The binder, an antibody Fv, covered a two-part surface on a bacteriocin immunity protein from Lactobacillaceae. One part was a helical face, where leucine, isoleucine and tyrosine side chains lay among polar and charged ones. The other was chiefly a loop near the C-terminus that presented a phenylalanine, a glutamine and a tyrosine.

Target sequence: MNQTDIDREKAKNNIKKLLQQLDQTSARPAELLDIIDVLLQVYSKLDQTKEPAVLINHLINYLRSTALKGKLHFPPAEEKIIIELEILGQKAGINGNYLGGYNDKSQFYNIFEQVPYRK

Starting Fv: VH: QVQLVQSGAEVKKPGASVKVSCKASGYTFTEFIMNWVRQAPRQGLEWMGMIAPKAGATRYAQKFKDRVTMTRDTSTSTVYMELSSLRSEDTAVYYCARFDTTYIRSPVDYWGQGTLVTVSS VL: DIVMTQTPLSLSVTPGQPASISCRSSESLLVFEYLHDLYWYLHKPGQPPQLLIYLASNRASGVPDRFSGSGSGTDFTLKISRVEAEDVGVYYCMQRLKAPYTFGGGTKVEIK

This is the structural model for those sequences.
Amino acid sequence: MNQTDIDREKAKNNIKKLLQQLDQTSARPAELLDIIDVLLQVYSKLDQTKEPAVLINHLINYLRSTALKGKLHFPPAEEKIIIELEILGQKAGINGNYLGGYNDKSQFYNIFEQVPYRK
Amino acid sequence: QVQLVQSGAEVKKPGASVKVSCKASGYTFTEFIMNWVRQAPRQGLEWMGMIAPKAGATRYAQKFKDRVTMTRDTSTSTVYMELSSLRSEDTAVYYCARFDTTYIRSPVDYWGQGTLVTVSS
Amino acid sequence: DIVMTQTPLSLSVTPGQPASISCRSSESLLVFEYLHDLYWYLHKPGQPPQLLIYLASNRASGVPDRFSGSGSGTDFTLKISRVEAEDVGVYYCMQRLKAPYTFGGGTKVEIK
């Protein structure tokens, strides 16, 4: 198993753990629902991407910006998982540089995938 | 409130074409994919294809790929489905539908009222 | 294409009795853990299809609690705990995991 495959599996496992933690939360404001939608979408896309670290970098940028917008607070267990994903996303280096609307939910969806809208 | 209003019933001869319209209101038209589904008396429900209205990109079910064309007019918030080379088996009620897919929370589907297309010789 | 197979083709039910409809897909519909891109619709004469169940097991808004969905992987079931006259119509399962989206062949439910 090469390093890219190892990174893909680490990303999938951490996203799975984060989703399991978030599933236990009863209060779900729109920004949290947006983050959950994107986590599920990225999880499904990780099997197909050739650059898992780049995809995770984009995920974390979106997650952090959306959490700030919604004034969301992550408990320590969730925060630990998010930090592990951040470290993994930083492996993208120059290839992970993002030059556009990193807070745009639609970046994770192709033109034939419906972006779930949360108001 | 979201509404999908379709054009009226049509009667066609075999070999002709039909173009059904679906006018959307109550939401941002370009942000939602529009689907077309038909219900034939003996075939049940069949998904025909979809259009992403922002760019006009389309994807069709293989069964209809050579005969269906979906377009849209963003200035009128209207999608169109044209089916050519009609056969008697194309007699059906045709629906436009907006499927809101979510992994966690309740989606809301919106359907047009349906357009009966009758193909008779 | 993902093939959806429904059984039975029709069901004649005494009012107040339970009904069960089976749907099988040719591929797993699993999105993530317990989430499956499987939907149940009721198509009543003269009306558009009505969404009953989303993601295999969740009732859509306004759907009575006598309807329930279950299943995983490739095998799914819609149950009606007590069939009422308003439940008459044709029931369809649908997958939205990948295009082309596909429906089951339908199950006609009637009151006898």
């Amino acid at each position: 198993m090469n390093q890219t495959d190892i990174d893909r599996e680490k990303a999938k496992n951490n996203i799975k753990k984060l989703l399991q933690q978030l599933d236990q939360t009863s209060a779900r404001p729109a920004e949290l629902l947006d983050i959950i939608d994107v986590l599920l979408q990225v999880y499904s896309k990780l099997d197909q991407t050739k650059e898992p670290a780049v995809l995770i970098n984009h995920l974390i940028n979106y997650l952090r910006s959306t959490a700030l917008k919604g004034k969301l607070h992550f408990p320590p267990a969730e925060e630990k998982i998010i930090i592990e994903l951040e470290i993994l996303g930083q492996k993208a280096g120059i290839n992970g540089n993002y030059l556009g609307g990193y807070n745009d939910k639609s970046q994770f969806y192709n033109i034939f995938e419906q972006v779930p809208y949360r108001k | 409130q979201v509404q999908l209003v379709q054009s009226g019933a049509e009667v066609k001869k075999p070999g002709a074409s039909v173009k059904v319209s679906c006018k959307a209101s109550g939401y941002t038209f370009t942000e939602f994919i529009m689907n077309w589904v038909r219900q034939a008396p003996r075939q049940g429900l069949e998904w025909m294809g979809m259009i992403a209205p922002k760019a006009g990109a389309t994807r069709y079910a293989q069964k209809f790929k050579d005969r269906v064309t979906m377009t849209r007019d963003t200035s009128t918030s209207t999608v169109y489905m044209e089916l050519s080379s009609l056969r008697s088996e194309d007699t059906a009620v045709y629906y436009c539908a907006r499927f809101d897919t979510t992994y966690i929370r309740s989606p809301v589907d919106y359907w047009g009222q349906g357009t009966l297309v009758t193909v008779s010789s | 294409d993902i093939v959806m197979t429904q059984t039975p083709l029709s069901l004649s039910v005494t009012p107040g009795q339970p009904a069960s409809i089976s749907c099988r897909s040719s591929e797993s519909l699993l999105v993530f853990e317990y989430l499956h891109d499987l939907y149940w619709y009721l198509h009543k004469p003269g009306q558009p299809p009505q969404l009953l169940i989303y993601l295999a097991s969740n009732r859509a808004s306004g759907v009575p609690d006598r309807f329930s969905g279950s299943g995983s992987g490739t095998d799914f079931t819609l149950k009606i705990s007590r069939v009422e006259a308003e439940d008459v119509g044709v029931y369809y399962c649908m997958q939205r995991l990948k295009a082309p989206y596909t429906f089951g062949g339908g199950t006609k439910v009637e009151i006898k």

All structures, and all judgments of whether a substitution helped, harmed or preserved binding, were computed rather than measured. Numbering ran sequentially along each chain, not by an antibody scheme, and binder residues are labelled heavy or light. Each variant was built from and compared with the best design so far, called the parent.

The first variant was heavy I33G + heavy T58A. Heavy Ile33, in CDR-H1, lay against target Phe112, Glu113 and Gln114 and made a backbone hydrogen bond to Gln114, while heavy Thr58, in CDR-H2, only grazed Phe112. Per the model, the pair probably lowered affinity for the target, and the parent was kept. The variant could not be placed reliably on the target. Glycine removes the side chain and loosens the backbone, which may have cost the hold on the loop, but this variant alone could not separate the two substitutions.

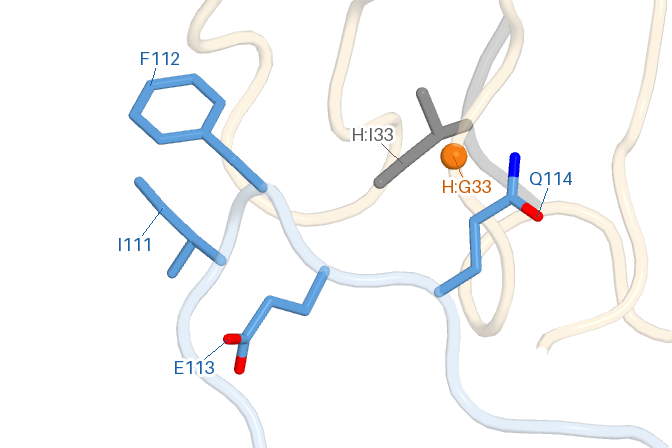
Heavy I33G beside target Ile111, Phe112, Glu113 and Gln114, with the old side chain in gray, the new one in orange and target residues in blue. Only one of the repeated predictions is pictured each time, with dashes for its possible hydrogen bonds; some don't hold up in repeat predictions, and the text doesn't count them.

Heavy I104Y + light F32E altered two contacts with the helical face. Heavy Ile104, in CDR-H3, rested on target Leu33 and Ile36, and light Phe32, in CDR-L1, sat among target Lys16, Leu19, Leu40 and Tyr43. This variant was predicted to bind the target worse and was set aside. Its binding geometry was uncertain. A bulkier ring against aliphatic residues, a carboxylate in a largely nonpolar site, or both could have been responsible.

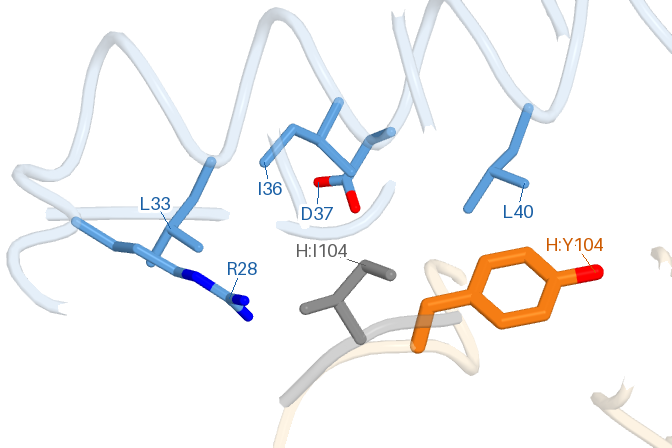
Heavy I104Y, laid onto the parent's pose, with target Arg28, Leu33, Ile36, Asp37 and Leu40.

Light F32M changed only the phenylalanine that met target Lys16, Leu19, Leu40 and Tyr43. When it was tried, modelled binding dropped, and the parent stood. No dependable complex emerged. Because methionine is also nonpolar, the result suggested that hydrophobicity was not enough here and that the flat, rigid shape of the phenyl ring mattered.

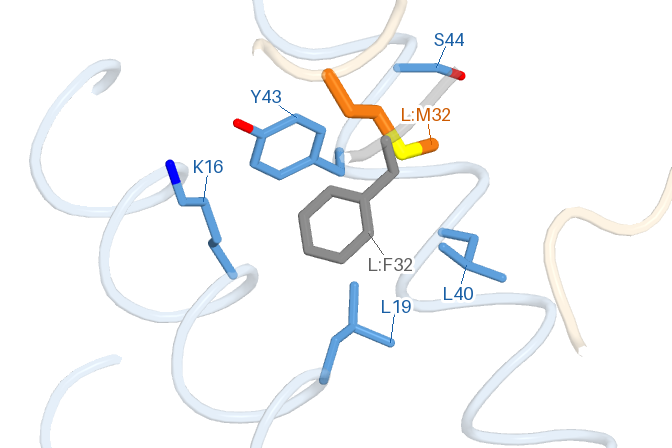
Light F32M with target Lys16, Leu19, Leu40, Tyr43 and Ser44.

Heavy E31A replaced a CDR-H1 glutamate that made a backbone hydrogen bond to target Gln114. Once it was introduced, the predicted interaction weakened, so the glutamate stayed. The new contacts could not be assigned with confidence. Alanine can form the same backbone bond, so the parent's contacts did not explain the loss.

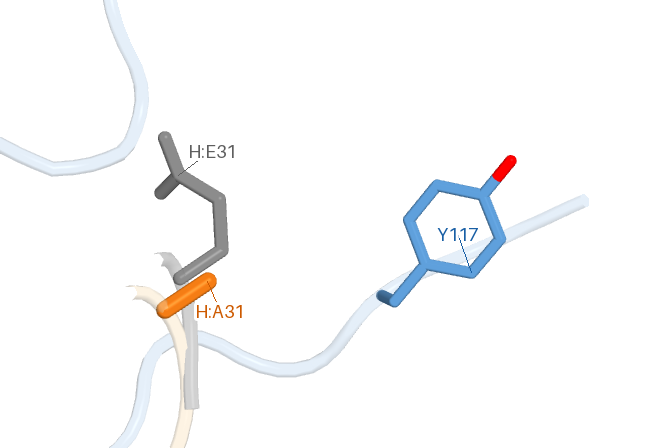
Heavy E31A with target Tyr117.

Heavy T58A was next made alone, at the CDR-H2 position on the fringe of target Phe112. Its computed effect on binding was favorable, and the variant became the parent. Heavy Ala58 was as marginal to Phe112 as the threonine had been, leaving the gain without an evident structural cause. The result did point to heavy I33G as the harmful half of the first variant.

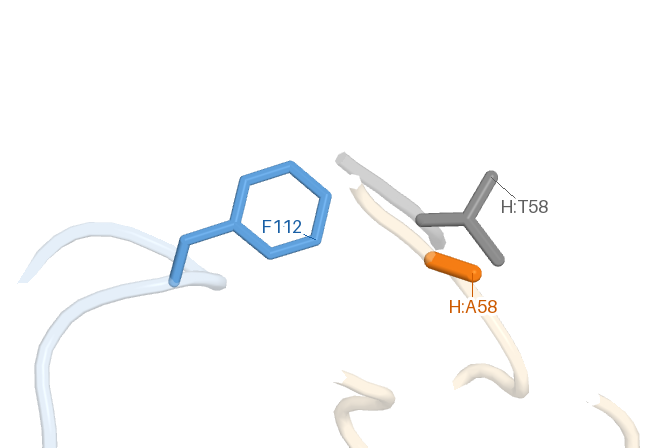
Heavy T58A with target Phe112.

Heavy F32Y + light Y34T changed the first CDR of each chain. Heavy Phe32 leaned on target Gln114 and Tyr117, whereas light Tyr34 merely brushed target Asp23. The model indicated that the pair strengthened the interface, and both substitutions were carried forward. Heavy Tyr32 kept the same partners, light Thr34 made no persistent target contact, and heavy Glu31 now also lay against target Tyr117. Tyrosine preserves the aromatic ring while adding a hydroxyl, and CDR-H1 may have settled more closely on the target loop, although neither substitution could be credited individually.

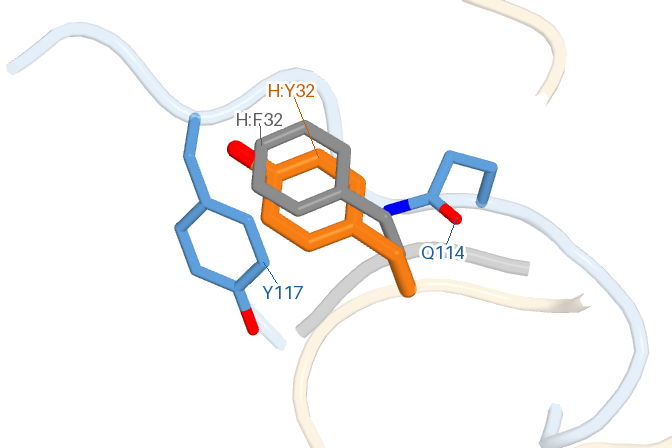
Heavy F32Y with target Gln114 and Tyr117.

Heavy M50V replaced a CDR-H2 methionine that contacted the ring of target Phe112. Per the model, it probably lowered affinity, and the parent was retained. Heavy Val50 still reached Phe112, so the difference likely lay in the quality of the fit. A short, branched side chain may cover an aromatic ring less fully than a long, flexible one.

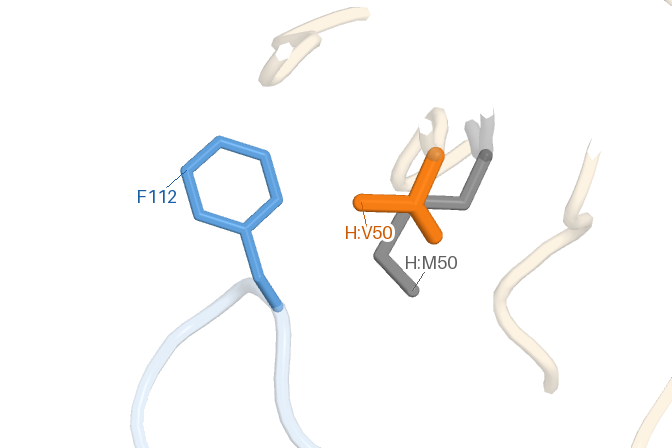
Heavy M50V with target Phe112.

Light Y101F removed the hydroxyl from a CDR-L3 tyrosine in glancing contact with target Phe112. The variant was predicted to bind the target about as well as the parent and was not adopted. Light Phe101 had no consistent contact with the target, suggesting that the hydroxyl contributed little at this peripheral position.

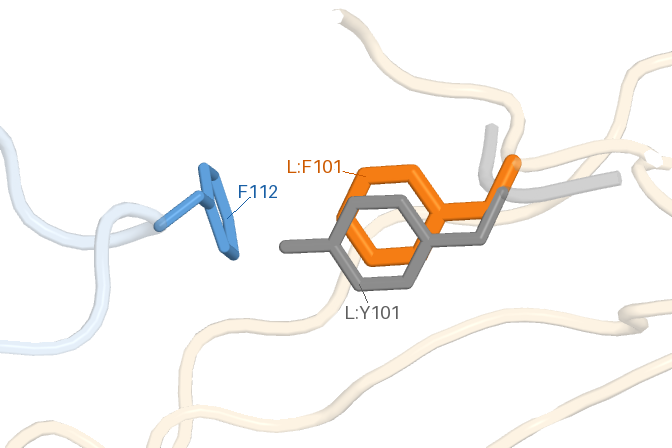
Light Y101F with target Phe112.

Heavy R105W + light E33N exchanged two charged residues for neutral ones. Heavy Arg105, in CDR-H3, lay near the like charge of target Arg118. Light Glu33, in CDR-L1, rested against target Gln20 and hydrogen-bonded to it, though its initial salt bridge to target Lys16 was absent in this parent. With the pair in place, modelled binding dropped sharply, and the parent was kept. No trustworthy pose was obtained. Asparagine may have been too short to reach Gln20, or tryptophan too large for its site, and the two effects could not be distinguished.

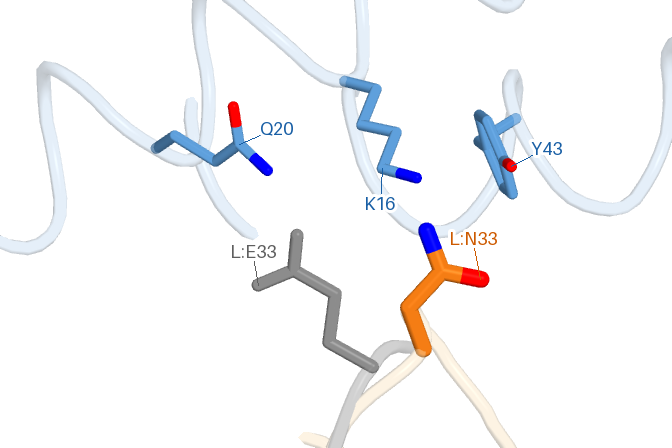
Light E33N, laid onto the parent's pose, with target Lys16, Gln20 and Tyr43.

Heavy Y103F + light L35H involved two neighbors of target Leu40. Heavy Tyr103, in CDR-H3, pressed against it, and light Leu35, in CDR-L1, made only faint contact. Once these substitutions were introduced, the computed interaction weakened greatly, and neither was retained. The arrangement of the complex was unresolved. The lost hydroxyl or a polar imidazole near the leucine might have disturbed this region, but the parent's contacts did not account for so large a decline.

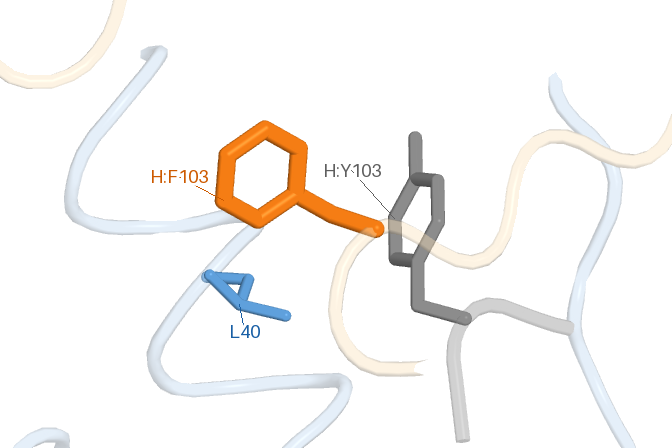
Heavy Y103F with target Leu40.

Heavy I33S + heavy F99Y returned to the isoleucine spanning target Phe112, Glu113 and Gln114, and added a hydroxyl to a CDR-H3 phenylalanine that skimmed Gln114. The predicted effect on binding was strongly unfavorable, leaving the parent unchanged. The model gave no reliable contacts for the variant. As with glycine earlier, a small residue at heavy position 33 plausibly gave up nonpolar contact along the loop, although heavy F99Y may have shared in the loss.

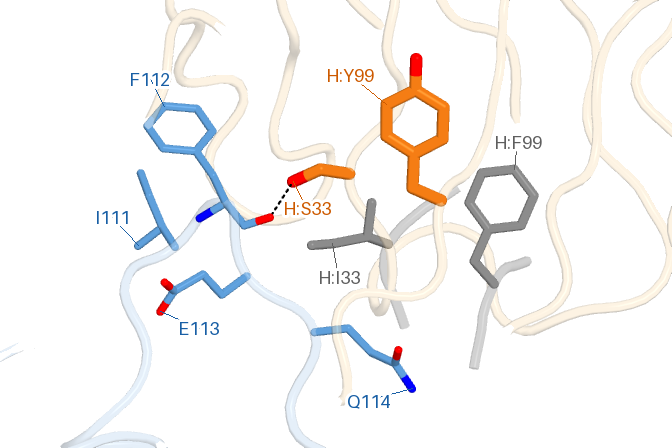
Heavy I33S + heavy F99Y with target Ile111, Phe112, Glu113 and Gln114.

Heavy Y32T + light F32W changed an aromatic residue on each part of the site. Heavy Tyr32 met target Gln114 and Tyr117, and light Phe32 met target Lys16, Leu19, Leu40 and Tyr43. According to the model, the pair severely weakened the interface, and it was discarded. How this variant sat on the target was unclear. Threonine probably could not replace the broad surface of a ring, and the larger indole may have crowded the helical site; either could have dominated.

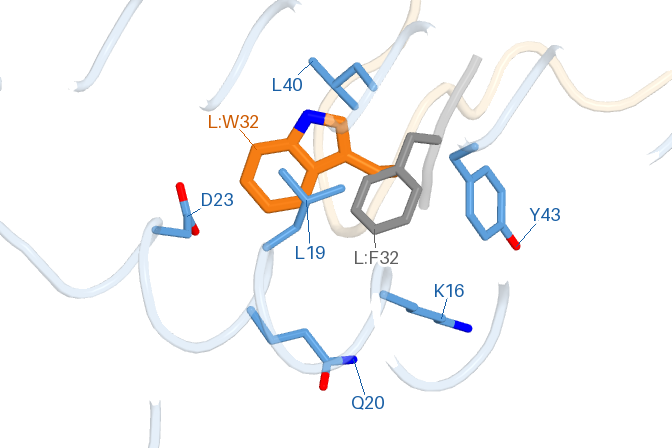
Light F32W with target Lys16, Leu19, Gln20, Asp23, Leu40 and Tyr43.

Heavy A58K + light F32Y replaced the alanine at the edge of target Phe112 and, again, the phenylalanine amid target Lys16, Leu19, Leu40 and Tyr43. Per the model, the pair probably lowered affinity by a wide margin, and the parent remained. No well-defined complex was predicted. A partly buried hydroxyl could have been costly, as could a long, charged side chain near heavy Arg59. Light Phe32 had now been replaced by glutamate, methionine, tryptophan and tyrosine, always in variants that ranked lower, though only methionine was tested alone.

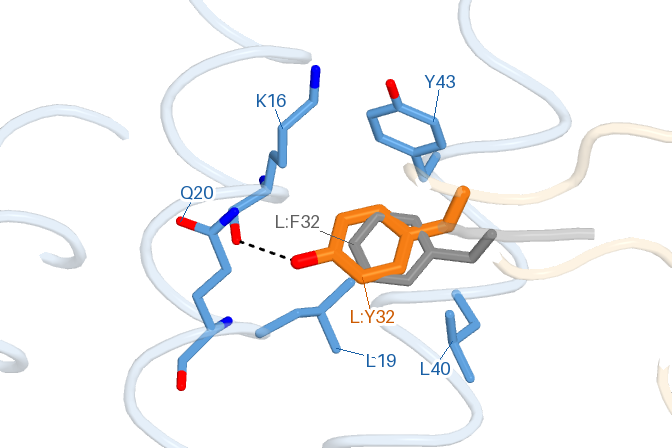
Light F32Y with target Lys16, Leu19, Gln20, Leu40 and Tyr43.

Heavy R105L changed only the CDR-H3 arginine near target Arg118. The variant was predicted to bind the target worse, and the arginine was kept. Heavy Leu105 removed the pairing of like charges and gained a contact with target Leu33, so the contacts did not explain the outcome. Arginine may have supported the conformation or solvation of CDR-H3 in a way that nonpolar residues could not, which would also fit the earlier variant containing heavy R105W.

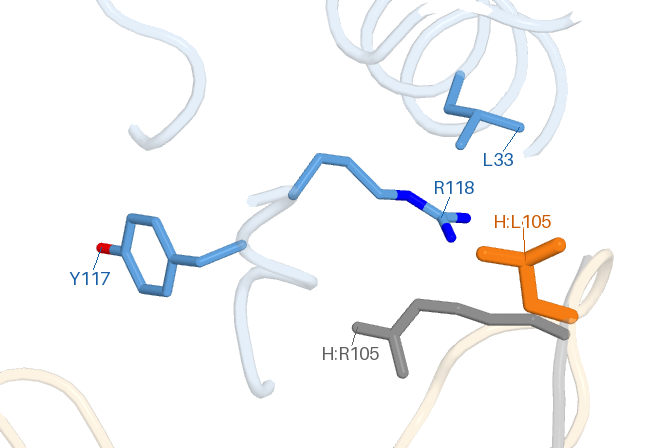
Heavy R105L with target Leu33, Tyr117 and Arg118.

Heavy E31R + heavy A52N altered two residues facing the C-terminal loop. Heavy Glu31 made its backbone hydrogen bond to target Gln114 and lay against target Tyr117, while heavy Ala52, in CDR-H2, scarcely reached target Ile111. When the pair was tried, modelled binding rose, and the variant became the parent. Heavy Arg31 preserved both contacts despite the reversed charge. Heavy Asn52 fitted against Ile111 and hydrogen-bonded to its backbone. That bond was a plausible source of the gain, since a short amide suits the exposed main chain of a loop, but neither substitution was isolated.

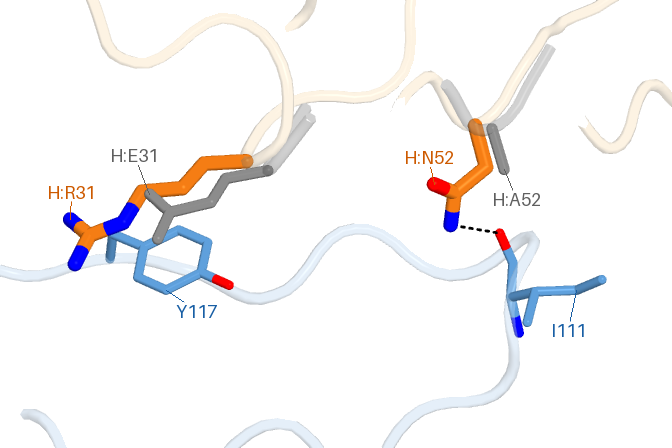
Heavy E31R + heavy A52N with target Ile111 and Tyr117.

This variant was the best design overall, carrying heavy E31R + heavy F32Y + heavy A52N + heavy T58A + light Y34T. It was predicted to bind far better than the starting Fv, and its interface was modelled with confidence.

Final Fv: VH: QVQLVQSGAEVKKPGASVKVSCKASGYTFTRYIMNWVRQAPRQGLEWMGMINPKAGAARYAQKFKDRVTMTRDTSTSTVYMELSSLRSEDTAVYYCARFDTTYIRSPVDYWGQGTLVTVSS VL: DIVMTQTPLSLSVTPGQPASISCRSSESLLVFETLHDLYWYLHKPGQPPQLLIYLASNRASGVPDRFSGSGSGTDFTLKISRVEAEDVGVYYCMQRLKAPYTFGGGTKVEIK

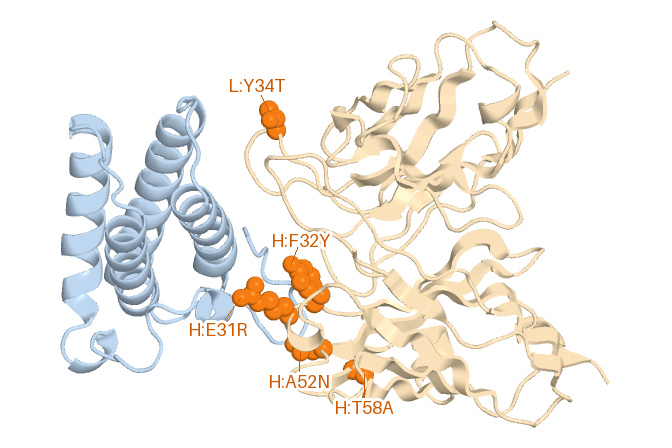
The whole final complex, with the target in pale blue, the binder in pale orange and the side chains that differ from the start as orange spheres.

Taken together, the predictions favored a binder that enclosed the target's C-terminal loop with substantial side chains and hydrogen bonds involving the backbone. Around target Phe112, this meant a bulky aliphatic residue, heavy Ile33, and a long, flexible one, heavy Met50, supported by heavy Ala57 and Arg59, with alanine preferred to threonine at heavy position 58. Against target Gln114 and Tyr117, the better designs had an aromatic ring at heavy position 32 and a long side chain, of either charge, at heavy position 31. The best also offered the backbone of target Ile111 a polar partner in heavy Asn52.

On the helical face, the predictions favored keeping phenylalanine at light position 32. On the weaker evidence of paired substitutions, they also favored heavy Tyr103 against target Leu40, aliphatic heavy Ile104 against target Leu33 and Ile36, and light Glu33 as a hydrogen-bond partner for target Gln20. They disfavored shortening the side chains that held the loop, exchanging light Phe32 even for similar residues, and making heavy Arg105 nonpolar merely because it lay near another positive charge.